# Nanobody mutations at the interface with a Rieske domain protein

The target is a Rieske domain-containing protein from Sphingopyxis macrogoltabida.

Target sequence: MTERAMSGEESASATWHSVVDCSAVDSGEAYGAEINGQQIVIFHTEEGFFCTGNLCTHGEAMLSDGLLDGCIVECPLHFAQFDVRTGEALSSPAFIPVSSYPTRIVDEKVEILMPS

Starting nanobody, numbered sequentially along the chain: QVQLVESGGGSVQAGGSLRLSCAASGSTSLIHRQGWFRQAPGKEREGVAALRIISGRKYYANSVKGRFTVSLDNAKNTVYLQMNSLKPEDTALYYCAARTRFGKREDFVNSPIYWGQGTQVTVSA

This is the structural model for those sequences.
Amino acid sequence: MTERAMSGEESASATWHSVVDCSAVDSGEAYGAEINGQQIVIFHTEEGFFCTGNLCTHGEAMLSDGLLDGCIVECPLHFAQFDVRTGEALSSPAFIPVSSYPTRIVDEKVEILMPS
Amino acid sequence: QVQLVESGGGSVQAGGSLRLSCAASGSTSLIHRQGWFRQAPGKEREGVAALRIISGRKYYANSVKGRFTVSLDNAKNTVYLQMNSLKPEDTALYYCAARTRFGKREDFVNSPIYWGQGTQVTVSA
């Protein structure tokens, strides 16, 4: 395994995007934004910042309007619950996960890694 | 335990109105969210309208915005769905649903959704 390009094809297609100042999102709050035509939401939890798709997987409702308790967000319309760290659906009626994006903090801003 | 009983379904012509009621009993002080879902034959159940009990904030599916209104009468522990300008596409079995909270944060994840038995709404052209 001496290949210098580990997963060659995909590594050039994702870039980090600046979304919001860390100070603009208080702990327990969420910040919805649109990056590259994708609706996303940043959650500020006690465990740090996490990013998922903002549309509930049944559509029509934004998770940024949902109830965030710890790392669990509940869709305000469908009552579906998601782990904001992974996008995984945790309860009925939803079993379809939302997108999850890696996050980091650079220069006091939350950045997300998103395919171009 | 929470029990939900829907009423107010029926048949109307397009353009008409109906008001659905959802009476809650049991541990109603624990209800955190309450809402309405519907299921038409051959389709998946979909959310129609919902209400956060503490804040009173309301949410609607795009297909019903401007036509349906959800509301709460705390004294009667009853949530209503006022459905105006009804269309044949609104024909479905309508369910009331509620989610409770049992104290600590972890209980939020484990709280069940309570469902009513449903009430039929039929809208003819």
């Amino acid at each position: 395994m001496t290949e210098r390009a580990m997963s060659g094809e995909e590594s050039a297609s994702a870039t980090w995007h600046s979304v919001v100042d860390c100070s603009a999102v208080d702990s327990g709050e969420a910040y919805g934004a649109e990056i590259n035509g994708q609706q996303i939401v940043i959650f500020h939890t006690e465990e740090g910042f996490f990013c998922t798709g903002n549309l509930c997987t049944h559509g029509e409702a934004m998770l940024s309007d949902g109830l965030l308790d710890g790392c669990i967000v509940e869709c305000p319309l469908h009552f579906a619950q998601f782990d904001v760290r992974t996008g995984e659906a945790l309860s009925s009626p939803a079993f379809i996960p939302v997108s999850s994006y890696p996050t980091r903090i650079v220069d006091e801003k939350v950045e997300i890694l998103m395919p171009s | 335990q929470v029990q939900l009983v829907e009423s107010g379904g029926g048949s109307v012509q397009a353009g008409g109105s109906l008001r659905l009621s959802c009476a809650a009993s049991g541990s109603t002080s624990l209800i955190h969210r309450q809402g309405w879902f519907r299921q038409a034959p051959g389709k998946e159940r979909e959310g129609v309208a919902a209400l956060r009990i503490i804040s009173g904030r309301k949410y609607y599916a795009n297909s019903v915005k401007g036509r349906f209104t959800v509301s709460l009468d705390n004294a009667k522990n009853t949530v209503y769905l006022q459905m105006n300008s009804l269309k044949p596409e609104d024909t479905a079995l309508y369910y009331c649903a509620a989610r409770t909270r049992f104290g600590k944060r972890e209980d939020f994840v484990n709280s069940p959704i309570y469902w009513g038995q449903g009430t039929q709404v039929t809208v003819s052209a």

All structures and binding changes here are computed predictions, and none has been confirmed by measurement.

## CDR1 and CDR3 around target E74 and F79

Each design is built on the best one so far, called the template. The first combines nanobody mutations H32K in CDR1 and R99I in CDR3. H32 only grazes target L67, while R99 forms a salt bridge with target E74, hydrogen-bonds to the F79 backbone and lies against F79 and Q81.

The model says the pair weakens the interface, and the template stays. The variant cannot be placed reliably on the target. Isoleucine can make neither of arginine's polar interactions, a plausible cause, although H32K may also contribute.

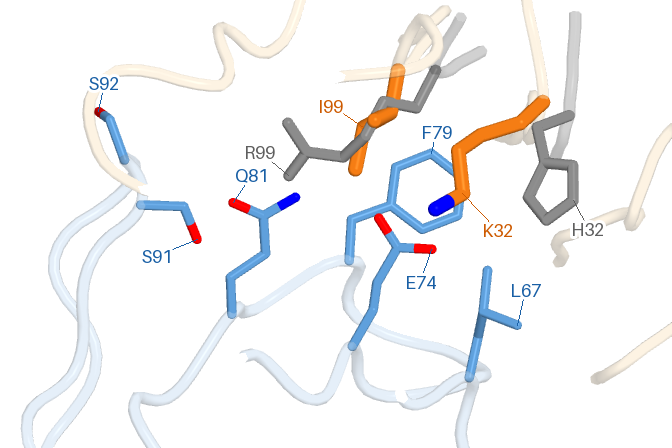
R99I and H32K near target L67, E74, F79 and Q81, with old side chains in gray, new ones in orange and target residues in blue. Each close-up shows one of several predicted models, with close polar atoms joined by dashes; a bond that most other predictions lack is treated as absent in the text.

The next design pairs R33Y in CDR1 with V109P in CDR3. R33 makes its own salt bridge to target E74, hydrogen-bonds to the P76 backbone and rests against P76 and F79. V109 touches target I72.

The variant's predicted interaction loses strength against the template, so both mutations are dropped. Y33 hydrogen-bonds to the backbone of target L67 and contacts L67, E74, P76 and F79, while P109 still reaches I72. The added packing may not repay the lost salt bridge, though proline could also strain CDR3.

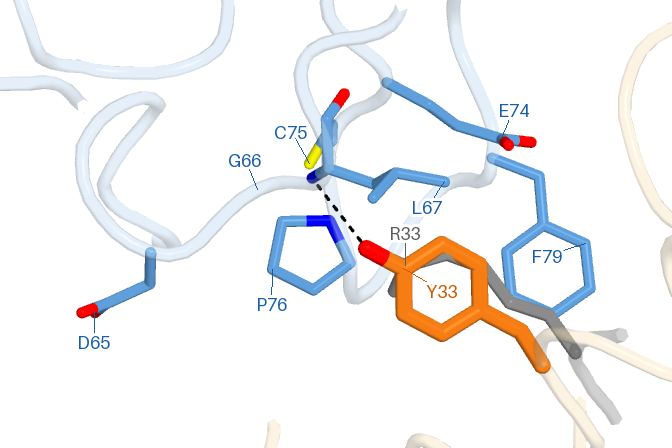
R33Y beside target L67, E74, P76 and F79.

I113H changes a CDR3 residue that lightly brushes target F79, S92 and P93.

In the model, it appears to impair binding and is not kept. No dependable pose emerges. A polar ring may suit this largely nonpolar spot poorly, but such faint original contacts explain little.

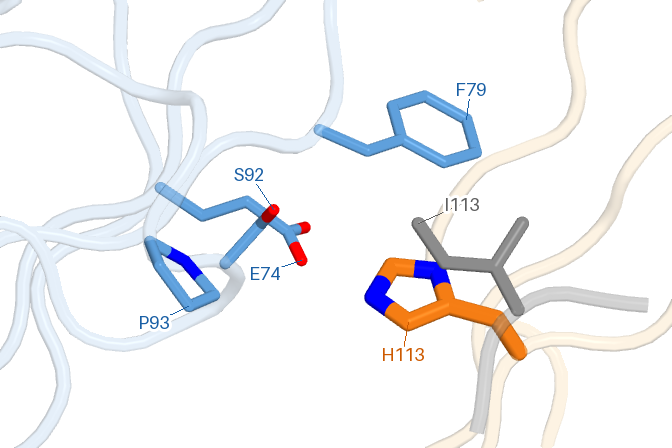
I113H near target F79, S92 and P93.

R33I comes together with A97Y in CDR3. R33 holds target E74, P76 and F79, while the small A97 just reaches F79.

From what the model says, the pair likely diminishes binding greatly, and it is discarded. The variant has no well-defined placement. Isoleucine removes the charge facing target E74, and tyrosine may crowd F79, but their effects cannot be separated.

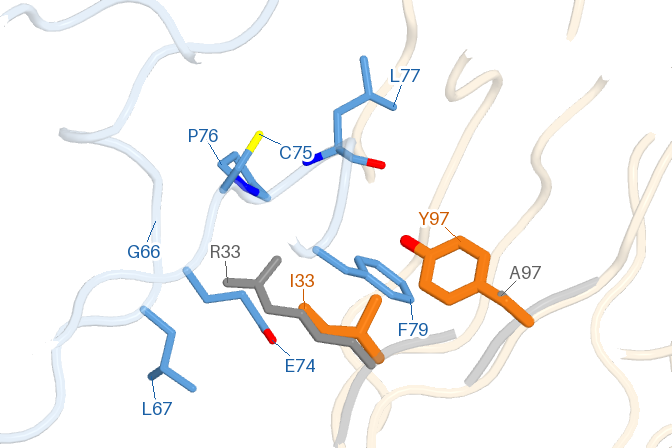
R33I and A97Y laid onto the template's pose, near target E74, P76 and F79.

R33P alone replaces the same arginine, with its salt bridge to target E74 and its hydrogen bond to the P76 backbone.

Versus the template, R33P is predicted to bind far worse and is set aside. The model again settles on no trustworthy pose. Proline has neither the charge nor the reach of arginine, and it restricts the backbone, so both lost contacts and an altered loop could matter.

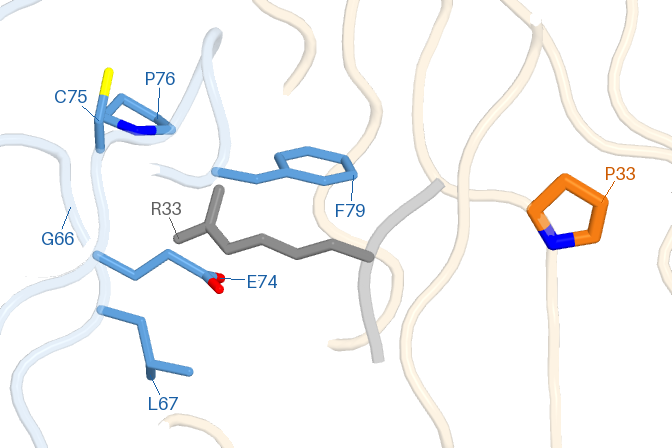
R33P laid onto the template's pose, near target E74, P76 and F79.

R33K puts lysine in place of the arginine that lies among target E74, P76 and F79.

The model says this leaves the interface about as strong as before, and the template keeps R33. K33 preserves the salt bridge and the F79 contact, and its hydrogen bonds go to the backbone of target C75 and H78. Taken together, the variants at position 33 suggest a need for a long, positive side chain that can serve both a carboxylate and nearby backbone carbonyls.

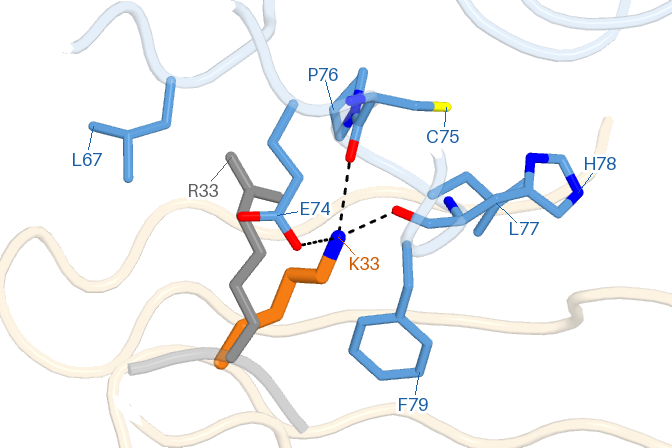
R33K among target E74, C75, H78 and F79.

## CDR3 near target D69, and the neighboring CDR1

D107S changes a CDR3 aspartate that has no lasting contact with the target.

The variant's predicted interaction gains strength over the template, and it becomes the new template. S107 hydrogen-bonds to target D69. Nanobody F108 adds a backbone hydrogen bond to D69, V109 now touches it, and R33 gains a hydrogen bond to the target's C75 backbone. Removing a negative charge near D69 probably relieves repulsion and lets the loop settle closer. A residue without contacts can thus still influence an interface.

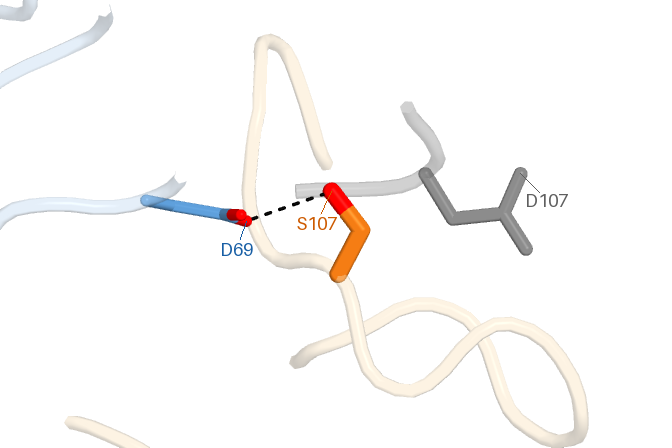
D107S beside target D69, with the old nanobody laid onto the new pose.

Q34L alters a CDR1 residue at the very edge of contact with target F79.

It appears to have little effect on predicted binding and is not adopted. L34 is just as marginal a neighbor, although nanobody A50 gains contact with F79. Extra hydrophobicity probably offers little when the side chain hardly meets the target.

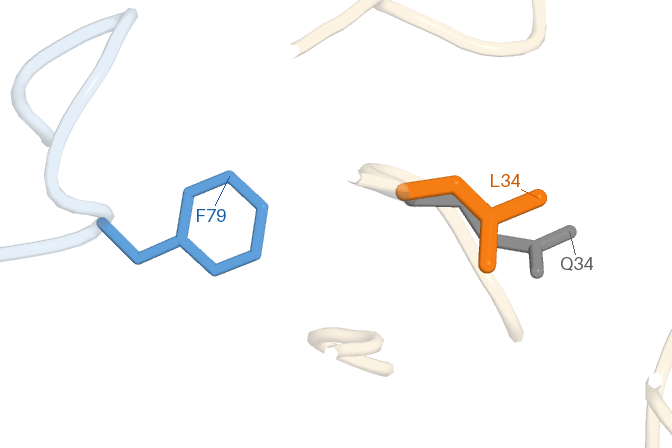
Q34L near target F79.

F108R replaces a CDR3 ring that lies against target L67, D69 and E74. The backbone at this position hydrogen-bonds to target D69 and Q81.

From what the model says, F108R likely diminishes binding sharply, and the template is unchanged. R108 only skims target I72. Elsewhere, nanobody H32 loses a hydrogen bond to E74, R33 loses its bond to C75, and R52 leaves L67. Despite the acidic neighbors, this site seems to need nonpolar packing, which may also hold the other loops in place.

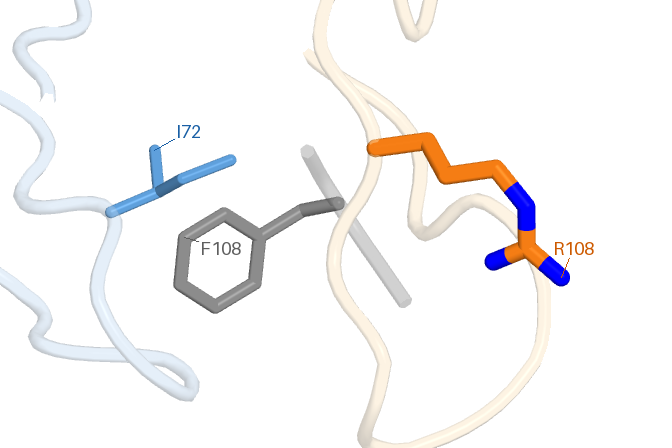
F108R near target I72, with the old nanobody laid onto the new pose.

R33Y and V109P return, this time on the template carrying S107. Here R33 binds target E74, bonds to the C75 and P76 backbone and touches P76 and F79, while V109 contacts D69 and I72.

Versus the template, the pair is expected to bind far worse and is rejected. No reliable pose is found. The larger penalty may reflect the additional contacts that both positions now stand to lose.

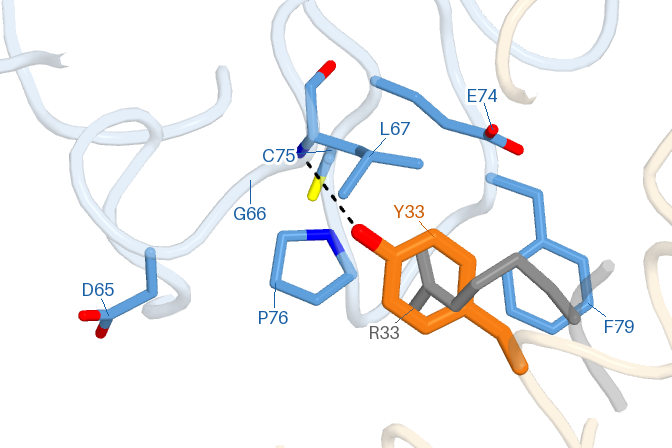
R33Y near target E74, C75, P76 and F79.

## The surface around target P76 and L77

G35N in CDR1 is combined with Y59R in CDR2. G35 has only a glancing contact with target F79, and Y59 lies against target P76 and L77.

The model says the interface keeps about the same strength, so the template stands. N35 hydrogen-bonds to the target's L77 backbone and meets F79, while R59 retains only P76. Nanobody A97 gains contact with F79 as R33 loses it. These gains and losses may cancel.

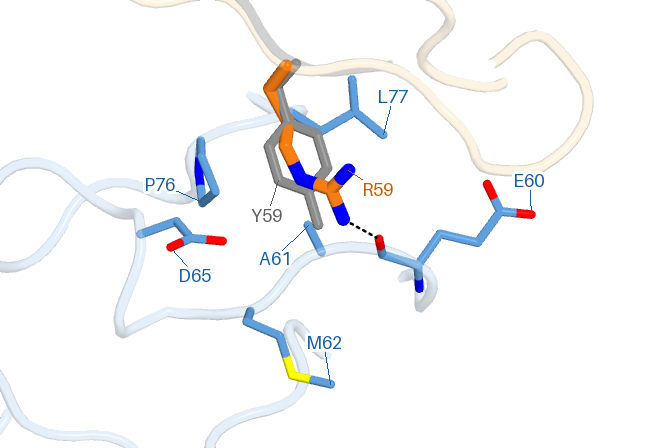
Y59R near target D65, P76 and L77.

Y59I alone replaces the tyrosine covering target P76 and L77.

The predicted interaction roughly keeps the template's strength, and Y59 is retained. I59 touches both target residues, while nanobody A50 gains contact with F79 and R33 loses its bond to C75. Position 59 seems to need some hydrocarbon surface, with no particular demand for an aromatic ring.

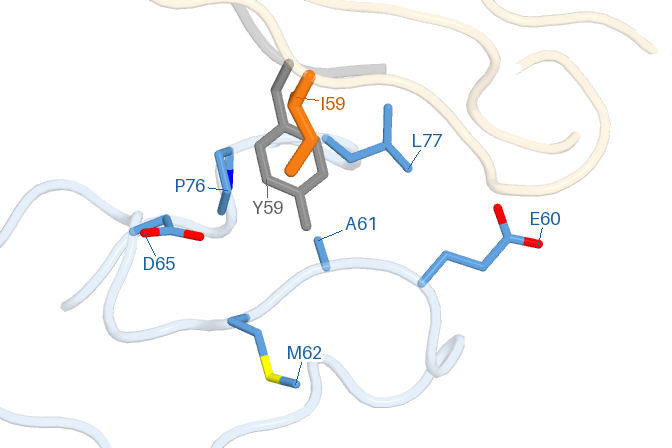
Y59I beside target P76 and L77.

## The face from target L67 to P93

H32Y and F108I change neighbors of the same target patch. H32 touches target L67 and hydrogen-bonds to E74. F108 contacts L67, D69 and E74, with backbone hydrogen bonds to D69 and Q81.

In the model, the pair appears to improve binding, and both mutations enter the template. Y32 keeps the histidine's interactions and adds packing against target E74. I108 preserves the phenylalanine's contacts, although nanobody R57 loses a salt bridge to target D65 and V109 loses touch with D69. A larger residue at 32 and a smaller nonpolar one at 108 may share the patch better, but neither can be credited alone.

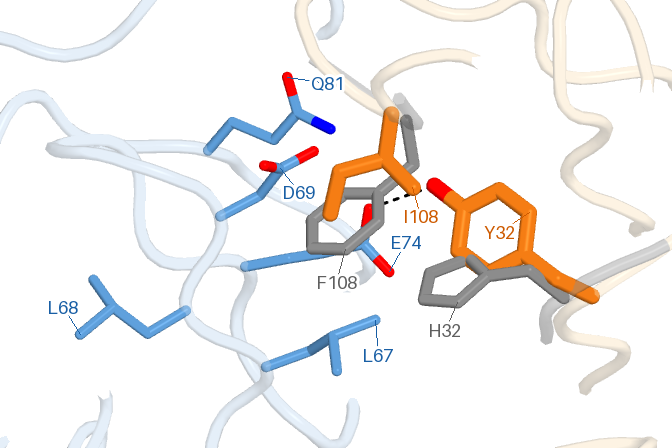
F108I and H32Y around target L67, D69, E74 and Q81.

S107W and I113T both fall in CDR3. S107 hydrogen-bonds to target D69, and I113 now rests against target F79 and P93.

From what the model says, they likely diminish binding severely, and neither is kept. W107 hardly reaches D69, and T113 has no persistent target contact. Nanobody R99 also loses its bond to the F79 backbone and its contact with Q81. A bulky ring at 107, a smaller polar residue at 113, or both may unseat the loop.

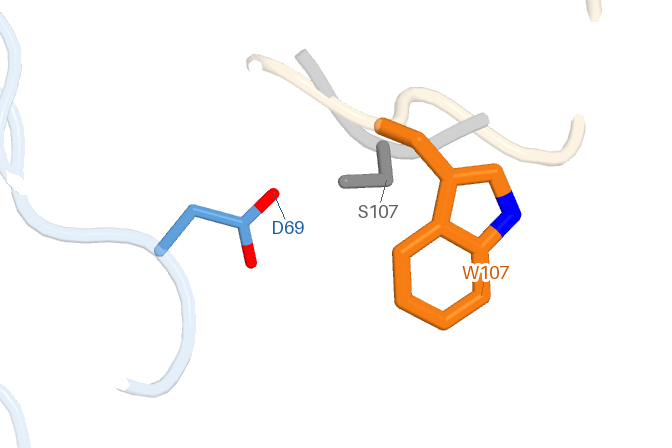
S107W near target D69.

V109A shortens the CDR3 side chain that touches target I72.

Versus the template, V109A is predicted to bind better, and it is carried forward. A109 still meets I72, and nanobody I108 now does too. Nanobody N110 gains contact with target L90 and A97 with F79, while R33 loses packing against P76 and A50 against L77. The smaller side chain probably gives CDR3 room to fit more snugly.

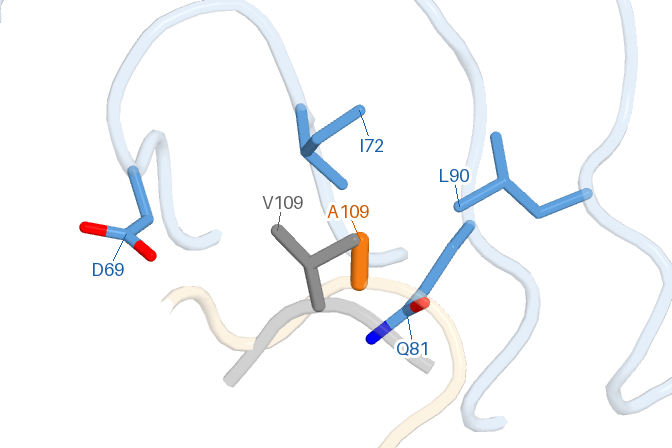
V109A among target D69, I72, Q81 and L90.

I113L exchanges the isoleucine lying against target F79 for its isomer.

The model says the interface remains about as strong, and I113 stays. L113 touches target F79 and P93, with small contact shifts elsewhere. Alongside the histidine and threonine variants, this suggests that nonpolar character matters more here than exact branching.

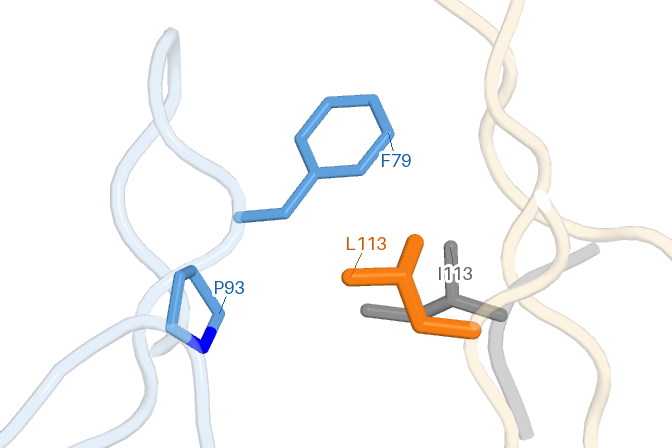
I113L beside target F79 and P93.

## What the target wants from a binder

The best design carries H32Y, D107S, F108I and V109A. It is predicted to bind far better than the starting nanobody, with moderate confidence in the modelled interface.

Its sequence: QVQLVESGGGSVQAGGSLRLSCAASGSTSLIYRQGWFRQAPGKEREGVAALRIISGRKYYANSVKGRFTVSLDNAKNTVYLQMNSLKPEDTALYYCAARTRFGKRESIANSPIYWGQGTQVTVSA

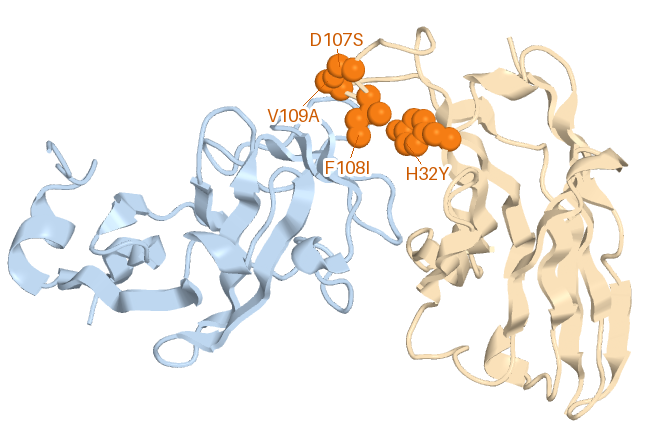
The final complex, with the target in pale blue, the nanobody in pale orange and side chains that differ from the start as orange spheres.

The predictions favor positive charge facing target E74. Nanobody R33 and R99 supply it, and lysine serves about as well at 33, though the evidence for 99 comes only from a paired mutation. Nanobody R57 and R101 also form salt bridges, with target D65 and D69, but their importance is untested.

They also favor nonpolar cover for the target's exposed hydrophobic residues. Nanobody I108 and Y32, introduced together, lie over target L67. Tyrosine or isoleucine at 59 covers target P76 and L77, and isoleucine or leucine at 113 joins nanobody F37 and A97 around target F79. Near target D69 and I72, small residues fare best, with serine at 107 and alanine at 109.

The predictions argue against removing the positive charge at nanobody position 33, keeping an acid at 107, or placing arginine at 108 or histidine at 113. Tryptophan at 107, threonine at 113, tyrosine at 97 and proline at 109 also warrant caution, although each appears only alongside another mutation.